# Editing an antibody Fv against a PatA-like domain

The target was a bacterial PatA-like N-terminal domain-containing protein, possibly represented by just one domain. Its site combined strands bearing aromatic and charged side chains with neighbouring, largely polar loops.

Target: MGGVKGRLKDMSLVDIIQIFNAERKTAAIHLGSEMGYGRIYMKNGSVVHAVYREFAGVEAFYQLLAWKDGEFEVEPDAASPDKTITGSPEGLILEGLRRLDESRGKEEQGGHVGDMESIRLINRLLELGILEKV

Starting Fv: VH: EVQLQQSGTVLARPGASVKMSCEASGYTSTRNAMHWLKKRPGQGLEWIGTIYDFGILISYNQRFKGKAKLTAVTSTSTAYMELSSLTNEDSAVYYCTRTDEGELGQEELAYWGQGTTLTVSS VL: DIQMTQTTSSLSASLGDRVTISCRASQDIGKYLTWYQQKPDGTVKLLIYYASNLESGVPSRFSGSGSGTDYSLTISNLEQEDVANYFCQQDYKFPLTFGGGTKLEIK

Computed backbone of the complex, before any changes:
């Protein structure tokens, strides 16, 4: 039966997780892009499991969080086959975005999205006193 | 053990449509990815598309959008591919393939059907 | 699309030989490279996934190696049952793409 579906450029994975957390949803989020196929499981608003390629758990979750393009479809009430992820959705998202910023810091910056992430990181480092304005 | 049984040889005229099937048996997982491939003589394999979890997501090679349509029926564990507006270029052997049992490695083609030969002749 | 190239289309070798089959990608594919064996009867078997991981039930005389754009399948101690077509596939980025194959024969 149909669930919510759409494109990640129209509604980000972060947005989907935040909505499902607030509404305490139990579901599977199916994700597809040119980078492959993955699934994220939520139970009562918490992220409990994810799979992508050879990865399961938090590593799969962080890999999928980096997707900027692709499609999603929600399978309502889908039970997770495993529980490999704990912690709050907010904590998972923050850690995932921090890992994404670190990865982009090693690589050449991408398009305008990469520029926005770099600016945010620089501002955070200035707030912490690690960088000094020149 | 997973087995994939494909439908038989098809002879068709240009402009027609054909629908071929791939029935899966011997698996225990409700999660699956079924890939469809085209093989023409003297050419390498081409990926047509993938249908995930009996249609929850469907990915197509851009070169086959509008040519191929993938569907599946859960109750019979059967995947289908319909090819439309047939031309001589569609004459090929078509394979269905799927991953091994389990949740990982969905793009690795562990099980192959025997192939369906389509001949389009004018 | 990522092009997969196997420059050797056929190869003849003797029983007991060690043979190496090459596959090159048009860009870095991060070891997302799979090797398949297609027997003369048309049946296809997955041999190696993620460039070097041996699929369950595959004899240990098969091995895979490589990174970046260059990958190899090695068959040591060649046996008569190894007569087949060997082709590579990348799954780094869709569309999935395949090498043209290398036919191995025993002379």
């Amino acid at each position: 039966m149909g669930g919510v579906k759409g494109r990640l450029k129209d509604m980000s994975l972060v947005d989907i997780i935040q909505i499902f957390n607030a509404e305490r949803k139990t579901a599977a989020i199916h994700l597809g892009s040119e980078m492959g196929y993955g699934r994220i499981y939520m139970k009562n608003g918490s992220v409990v499991h994810a799979v992508y390629r050879e990865f399961a758990g938090v590593e799969a979750f962080y890999q999928l969080l980096a997707w900027k393009d692709g499609e999603f479809e929600v399978e309502p009430d889908a039970a997770s086959p495993d529980k490999t992820i704990t912690g709050s959705p907010e904590g998972l998202i923050l850690e995932g975005l921090r890992r994404l910023d670190e990865s982009r810091g090693k690589e050449e910056q991408g398009g305008h999205v990469g520029d926005m992430e770099s600016i945010r990181l620089i501002n955070r480092l200035l707030e912490l006193g690690i960088l000094e304005k020149v | 053990e997973v087995q994939l049984q494909q439908s038989g040889t098809v002879l068709a005229r240009p402009g027609a449509s054909v629908k071929m099937s791939c029935e899966a048996s011997g698996y225990t997982s409700t999660r699956n990815a079924m890939h469809w491939l085209k093989k023409r003589p003297g050419q390498g394999l081409e990926w047509i598309g993938t249908i995930y979890d009996f249609g929850i997501l469907i990915s197509y090679n851009q070169r086959f959008k509008g040519k191929a349509k993938l569907t599946a029926v859960t109750s019979t564990s059967t995947a289908y591919m319909e090819l439309s507006s047939l031309t001589n270029e569609d004459s090929a052997v078509y394979y269905c393939t799927r991953t091994d049992e389990g949740e990982l490695g969905q793009e690795e083609l562990a099980y192959w059907g025997q192939g369906t030969t389509l001949t389009v002749s004018s | 699309d990522i092009q997969m190239t196997q420059t050797t289309s056929s190869l003849s070798a003797s029983l007991g030989d060690r043979v190496t089959i090459s596959c090159r990608a048009s860009q870095d594919i991060g070891k997302y490279l799979t090797w398949y064996q297609q027997k003369p009867d048309g049946t296809v078997k997955l041999l190696i996934y993620y460039a070097s991981n041996l699929e369950s039930g595959v004899p240990s005389r098969f091995s895979g190696s490589g990174s970046g754009t260059d990958y190899s399948l090695t068959i040591s101690n060649l046996e008569q049952e190894d007569v087949a077509n060997y082709f590579c596939q990348q799954d780094y980025k869709f569309p999935l793409t395949f090498g043209g194959g290398t036919k191995l024969e025993i002379k």

H: and L: mark the binder's heavy and light chains, and unprefixed numbered residues belong to the target. Numbering is sequential along each chain. All structures and binding effects were predicted computationally, and none was measured.

## H:Leu57→Met

H:Leu57, in CDR-H2, lay against His30, Leu31, Gly32 and Tyr37. With Met in its place, predicted engagement of the target intensified, and the edit was kept. Met retained those neighbours and added Glu71 and Phe72, suggesting that its longer, flexible chain covered the strands more fully.

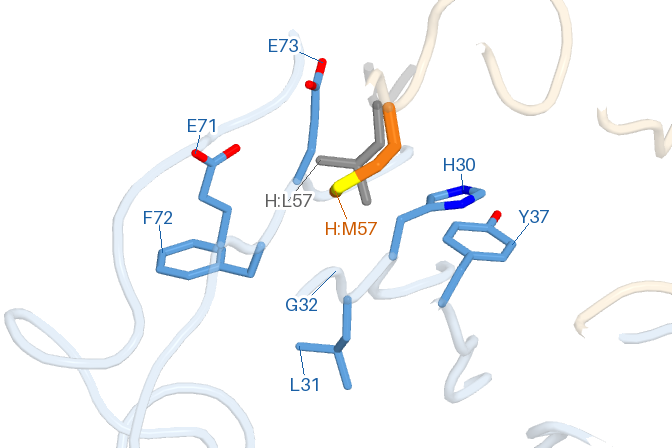
H:Leu57→Met (old side chain gray, new orange), with target residues including His30, Tyr37 and Phe72 in blue. Each close-up shows one of several predicted models, with close polar atoms joined by dashes; the text counts only contacts that most of the models share.

## H:Arg31→Tyr, H:Ile56→Val, H:Met57→Glu, L:Phe94→Val

H:Arg31 (CDR-H1) formed a salt bridge with Glu75, H:Ile56 touched His30, Glu73 and Glu75, H:Met57 covered the strands, and L:Phe94 (CDR-L3) met Glu34 and Gly36. Should all four be replaced, recognition was expected to deteriorate sharply, and the candidate was dropped. It could not be placed reliably, so contacts offered no explanation.

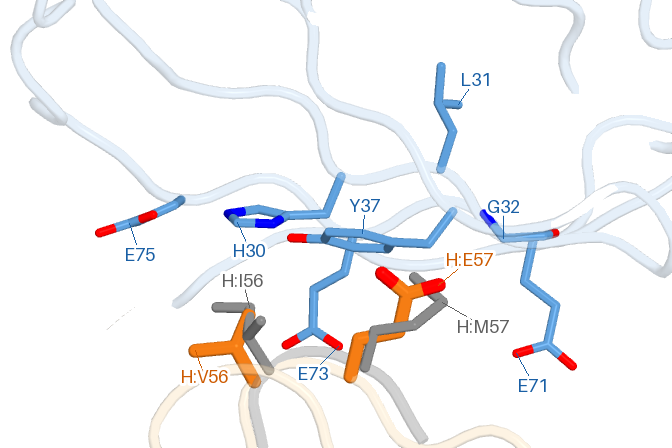
H:Met57→Glu and H:Ile56→Val, overlaid on the earlier pose near His30, Glu71 and Glu73.

## H:Gln106→Leu

H:Gln106, in CDR-H3, had no persistent target contact at this stage. Leu appeared inconsequential for predicted binding and was not adopted. It rested against Arg53, apparently adding little.

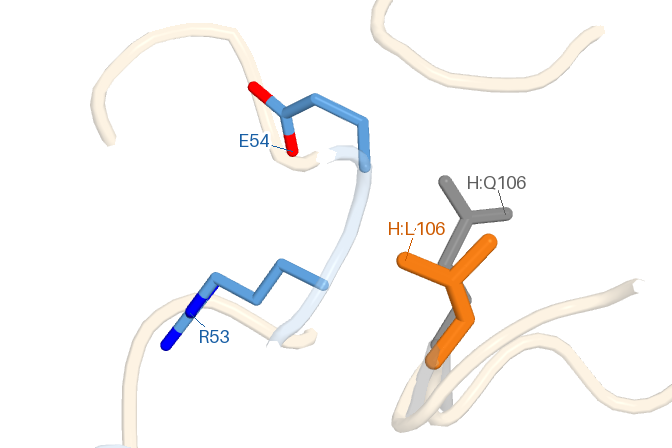
H:Gln106→Leu near Arg53 and Glu54.

## H:Arg31→Gln

H:Arg31 paired with Glu75 but also pressed against the like-charged Arg39. Compared with the best design so far, the Gln variant was predicted to bind more weakly and was discarded. Gln touched Arg39 and hydrogen-bonded to Tyr41. Losing the salt bridge probably outweighed any relief from repulsion.

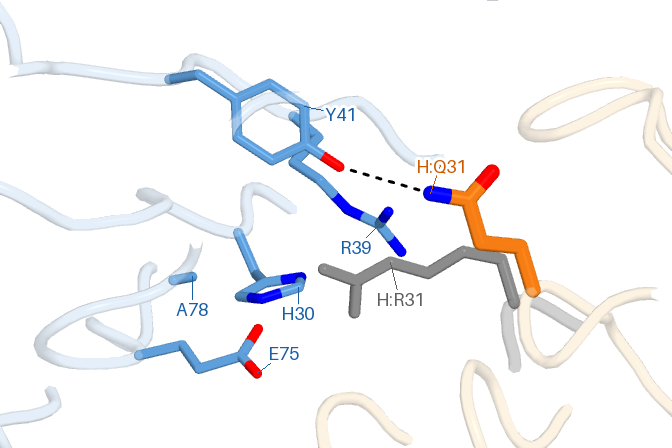
H:Arg31→Gln beside Arg39, Tyr41 and Glu75.

## H:Arg31→Lys, H:Met57→Phe, H:Ile58→Thr, H:Gln106→Leu

H:Arg31 engaged Glu75 and H:Met57 the strands, while H:Ile58 and H:Gln106 lacked stable partners. Set against the best design so far, this candidate showed inferior modelled binding and was rejected. Phe added Glu73, Leu met Arg53, and Thr stayed unengaged. Lys kept the charge but not the Glu75 bridge, a plausible though unisolated cause.

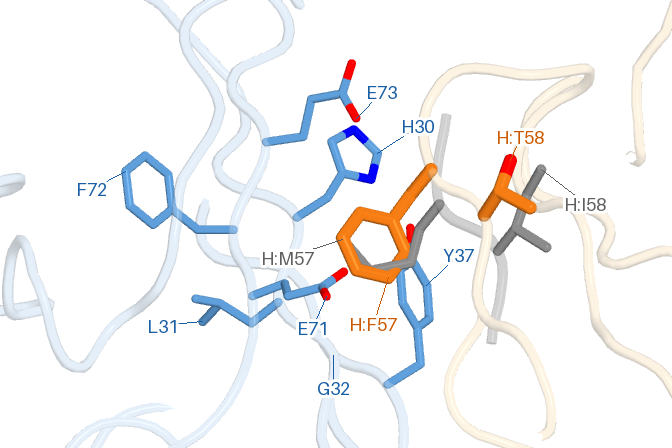
H:Met57→Phe and H:Ile58→Thr with His30, Tyr37 and Glu73.

## H:Arg31→Leu, H:Asp53→Glu, H:Ile56→Tyr, L:Tyr32→Trp

H:Arg31 paired with Glu75, H:Asp53 bonded to Tyr37 and Arg39, H:Ile56 touched His30, Glu73 and Glu75, and L:Tyr32 (CDR-L1) hydrogen-bonded to Glu54. Predicted engagement waned, and the edits were abandoned. The new Tyr reached Met1 and Trp reached Phe55, but Leu disengaged, Glu only grazed Tyr37, and the Glu54 bond vanished. Extra bulk seemingly could not replace polar pairing.

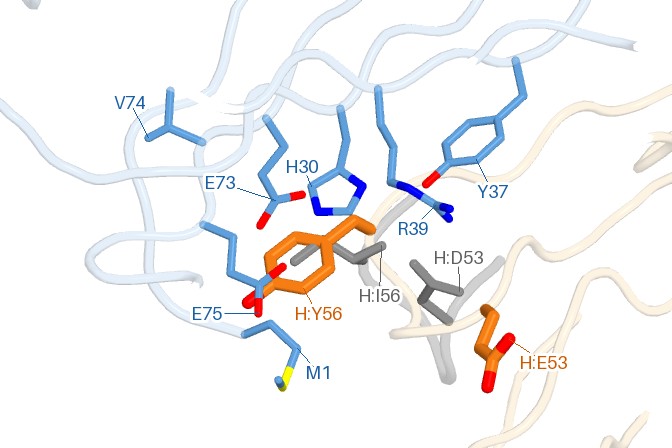
H:Ile56→Tyr and H:Asp53→Glu among Met1, His30, Tyr37 and Arg39.

## H:Met57→Gly, H:Glu101→Tyr, H:Leu104→Arg, L:Phe94→Tyr

H:Met57 spanned the strands, H:Glu101 had no stable partner, H:Leu104 brushed Arg53, and L:Phe94 met Glu34 and Gly36. Were these edits made, recognition was predicted to deteriorate, so none was retained. In a shifted pose, H:Tyr101 met Tyr37, H:Arg104 made only glancing contacts, and L:Tyr94 kept Glu34. Gly, lacking a side chain, surrendered its position's strand contacts, a likely contributor.

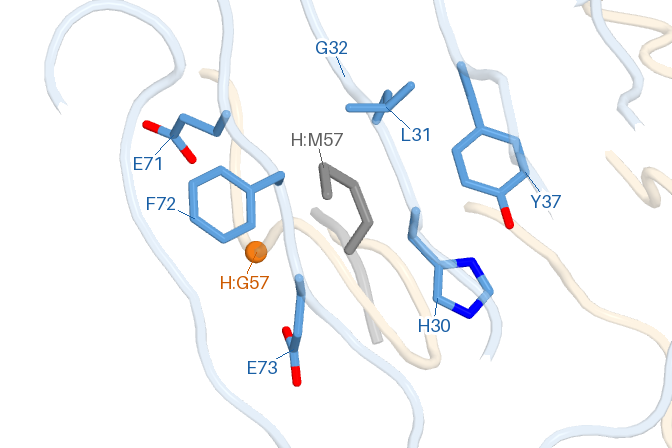
H:Met57→Gly opposite His30, Gly32, Tyr37 and Phe72.

## H:Tyr52→Val

H:Tyr52, in CDR-H2, leaned on Tyr37. Val appeared detrimental to computed binding and was not kept. It still touched Tyr37, as several other binder residues now did, but H:Asp53 lost its hydrogen bond there. A flat ring may have suited this aromatic neighbour better than a short, branched chain.

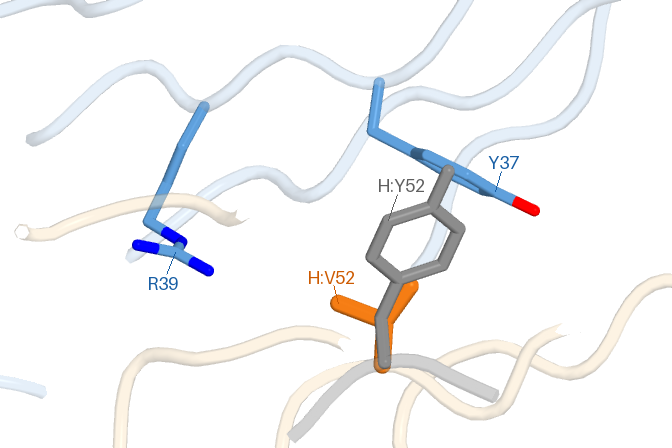
H:Tyr52→Val near Tyr37 and Arg39.

## H:Tyr52→His, H:Ile56→Lys, H:Leu104→Ser, L:Phe94→Asn

H:Tyr52 contacted Tyr37, H:Ile56 adjoined His30, Glu73 and Glu75, H:Leu104 skimmed Arg53, and L:Phe94 lay on Glu34 and Gly36. Versus the best design so far, this candidate was predicted to bind more tightly, and all four edits were carried forward.

His kept a ring against Tyr37, Lys lay along His30 and Glu75, and Ser grazed Arg39 and Val51. Asn preserved the backbone bond to Glu34 and added a hydrogen bond to the Ser33 backbone. That bond and a positive charge near Glu75 may have helped, although neither was tested alone.

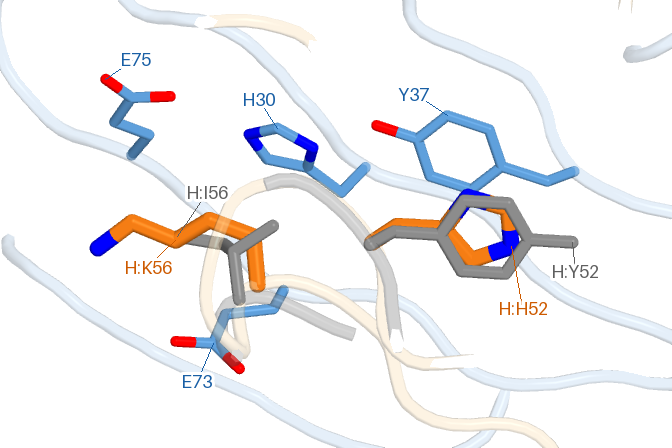
H:Ile56→Lys and H:Tyr52→His with His30, Tyr37 and Glu75.

## L:Tyr92→Gln

L:Tyr92, in CDR-L3, touched Met35 and bonded to Arg53 through its backbone. Set against the best design so far, the Gln variant was indistinguishable in predicted binding, and Tyr stayed. The backbone bond survived while the Met35 contact disappeared, suggesting that the latter was dispensable.

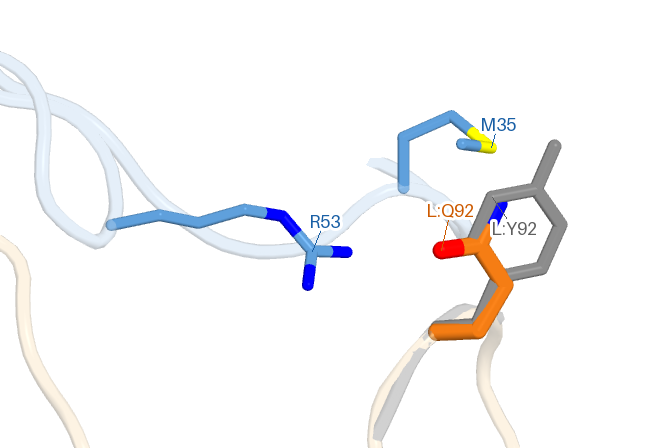
L:Tyr92→Gln beside Met35 and Arg53.

## H:Ser104→Thr

H:Ser104, in CDR-H3, scarcely reached Arg39 and Val51. With Thr, modelled engagement persisted essentially unchanged, and Ser remained. Thr made the same marginal contacts, so its extra methyl presumably gained little. Elsewhere, a salt bridge between H:Glu101 and Arg39 was lost without evident cost.

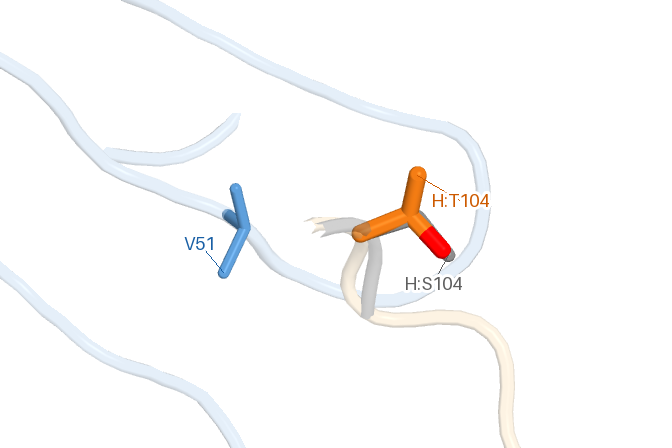
H:Ser104→Thr near Val51.

## H:His52→Tyr, H:Lys56→Ile, H:Met57→Leu, H:Gln106→Asp

Three edits restored the original CDR-H2, where it faced His30, Tyr37 and their neighbours. The fourth replaced H:Gln106, whose backbone now bonded to that of Arg53. With these edits, recognition was expected to deteriorate greatly, and they were discarded. The pose shifted, Leu lost Gly32 and Phe72, and Asp traded the backbone bond for a salt bridge with Arg39. Thinner strand coverage and loss of the H:Arg31 bridge to Glu75 may both have contributed.

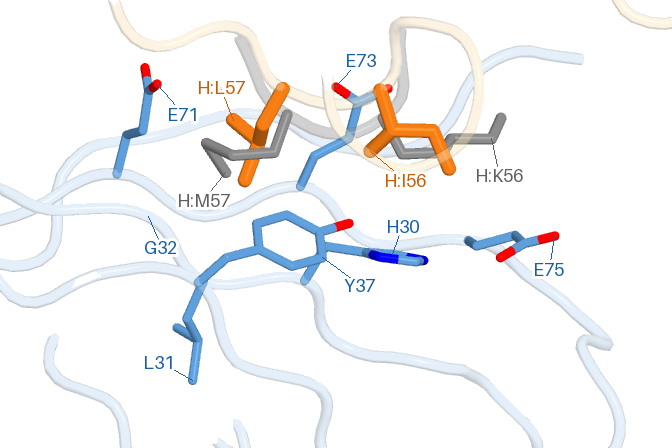
H:Met57→Leu and H:Lys56→Ile with His30, Gly32, Tyr37 and Glu75.

## H:Gly102→Ser, H:Gln106→Gly, L:Tyr32→Ala, L:Tyr92→Leu

H:Gly102 grazed Arg39, while the other three residues contacted Arg53, with L:Tyr32 also bonding to Glu54. The combination appeared strongly detrimental to predicted binding and was rejected. Leu kept its backbone bond, but Ser and Ala were unengaged and H:Gly106 only brushed Arg53. A loosened hold on that loop was the likely reason.

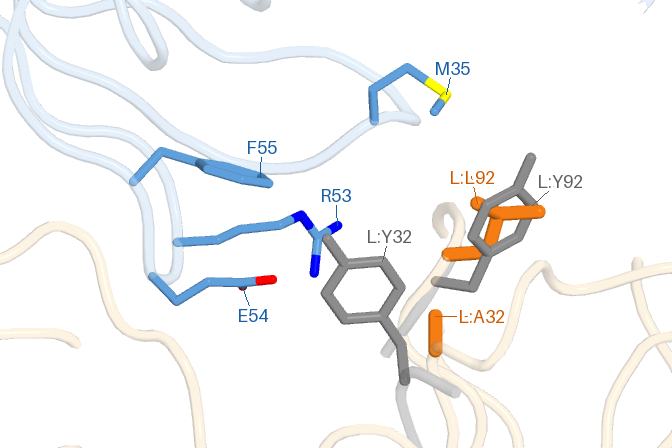
L:Tyr92→Leu and L:Tyr32→Ala near Met35, Arg53 and Glu54.

## H:His52→Tyr, H:Ile58→Pro, H:Gly102→Pro, L:Tyr50→Phe

H:His52 rested on Tyr37, while H:Ile58, H:Gly102 and L:Tyr50 lightly touched Glu71, Arg39 and Glu54, respectively. Relative to the best design so far, the candidate was predicted to bind far more weakly and was dropped. Tyr and Phe kept their predecessors' contacts, neither proline engaged, and H:Asp53 lost His30, Tyr37 and Arg39. Proline's restricted backbone may have distorted the loops.

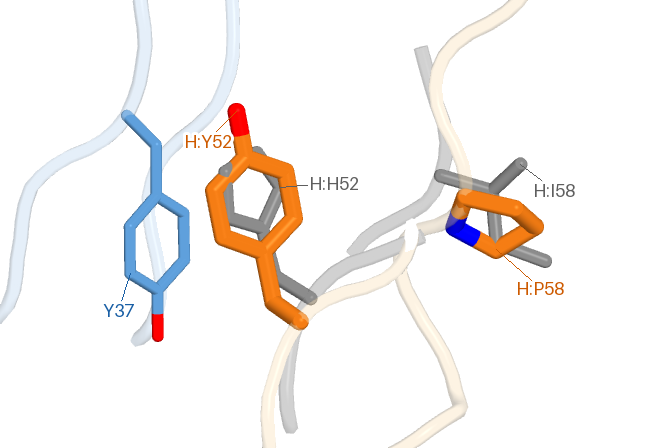
H:His52→Tyr and H:Ile58→Pro with Tyr37.

## H:Met57→Phe, H:Glu101→Tyr, H:Ser104→Thr, L:Tyr92→Gln

H:Met57 covered the strands, H:Glu101 paired with Arg39, H:Ser104 skimmed Arg39 and Val51, and L:Tyr92 met Met35 and Arg53. Set against the best design so far, this candidate showed superior predicted binding and was adopted.

Phe added Glu73, and Tyr settled against Tyr37. Thr bonded to the Arg53 backbone and touched Glu54 and Phe55, while Gln gained another hydrogen bond to Arg53. Thr and Gln had each been neutral alone, and Phe and Tyr had appeared in weaker candidates, so the benefit may have depended on context.

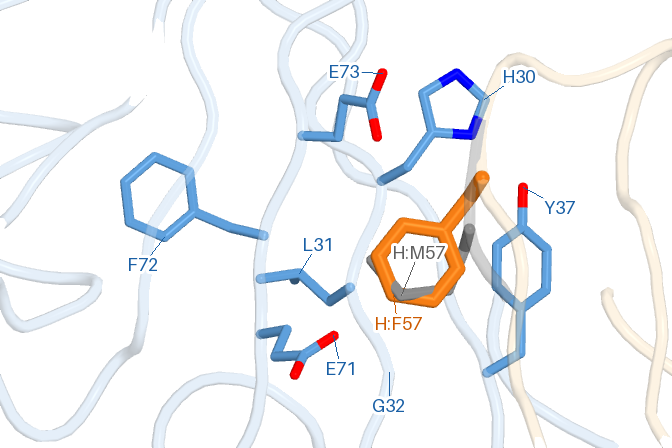
H:Met57→Phe against His30, Tyr37, Phe72 and Glu73.

## The resulting design and the target's preferences

That candidate was the best overall, with predicted binding far stronger than at the start. It carried H:Tyr52→His, H:Ile56→Lys, H:Leu57→Phe, H:Glu101→Tyr, H:Leu104→Thr, L:Tyr92→Gln and L:Phe94→Asn.

Final Fv: VH: EVQLQQSGTVLARPGASVKMSCEASGYTSTRNAMHWLKKRPGQGLEWIGTIHDFGKFISYNQRFKGKAKLTAVTSTSTAYMELSSLTNEDSAVYYCTRTDYGETGQEELAYWGQGTTLTVSS VL: DIQMTQTTSSLSASLGDRVTISCRASQDIGKYLTWYQQKPDGTVKLLIYYASNLESGVPSRFSGSGSGTDYSLTISNLEQEDVANYFCQQDQKNPLTFGGGTKLEIK

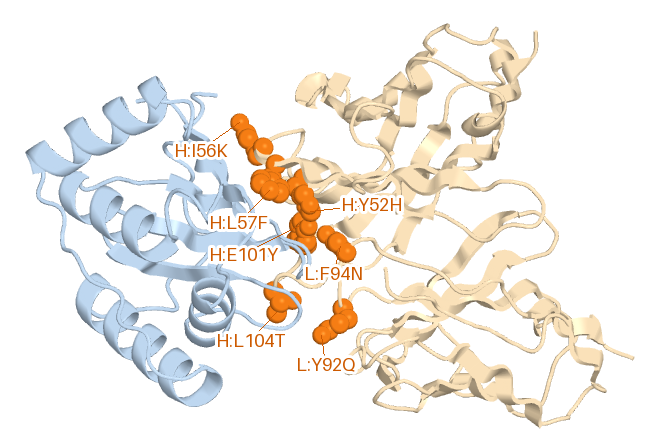
The final complex, with the target pale blue, the binder pale orange and changed side chains as orange spheres.

On the strands, the predictions favored a large hydrophobic side chain, Met or Phe, at H:57 and a ring at H:52 beside Tyr37. They also favored keeping H:Asp53 near Arg39 and retaining H:Arg31, although the latter ended up bonded to Tyr41 rather than Glu75. H:Lys56 and H:Tyr101 were supported only in combinations.

At the loops, the predictions favored hydrogen bonding: L:Tyr32 to Glu54, the CDR-H3 backbone to Arg53 and, again in combinations, polar side chains at H:104, L:92 and L:94. They argued against shortening H:57, replacing H:Arg31 or placing Val at H:52. Less directly, they disfavored Glu at H:57, removing the L:32 ring, and proline at H:58 or H:102.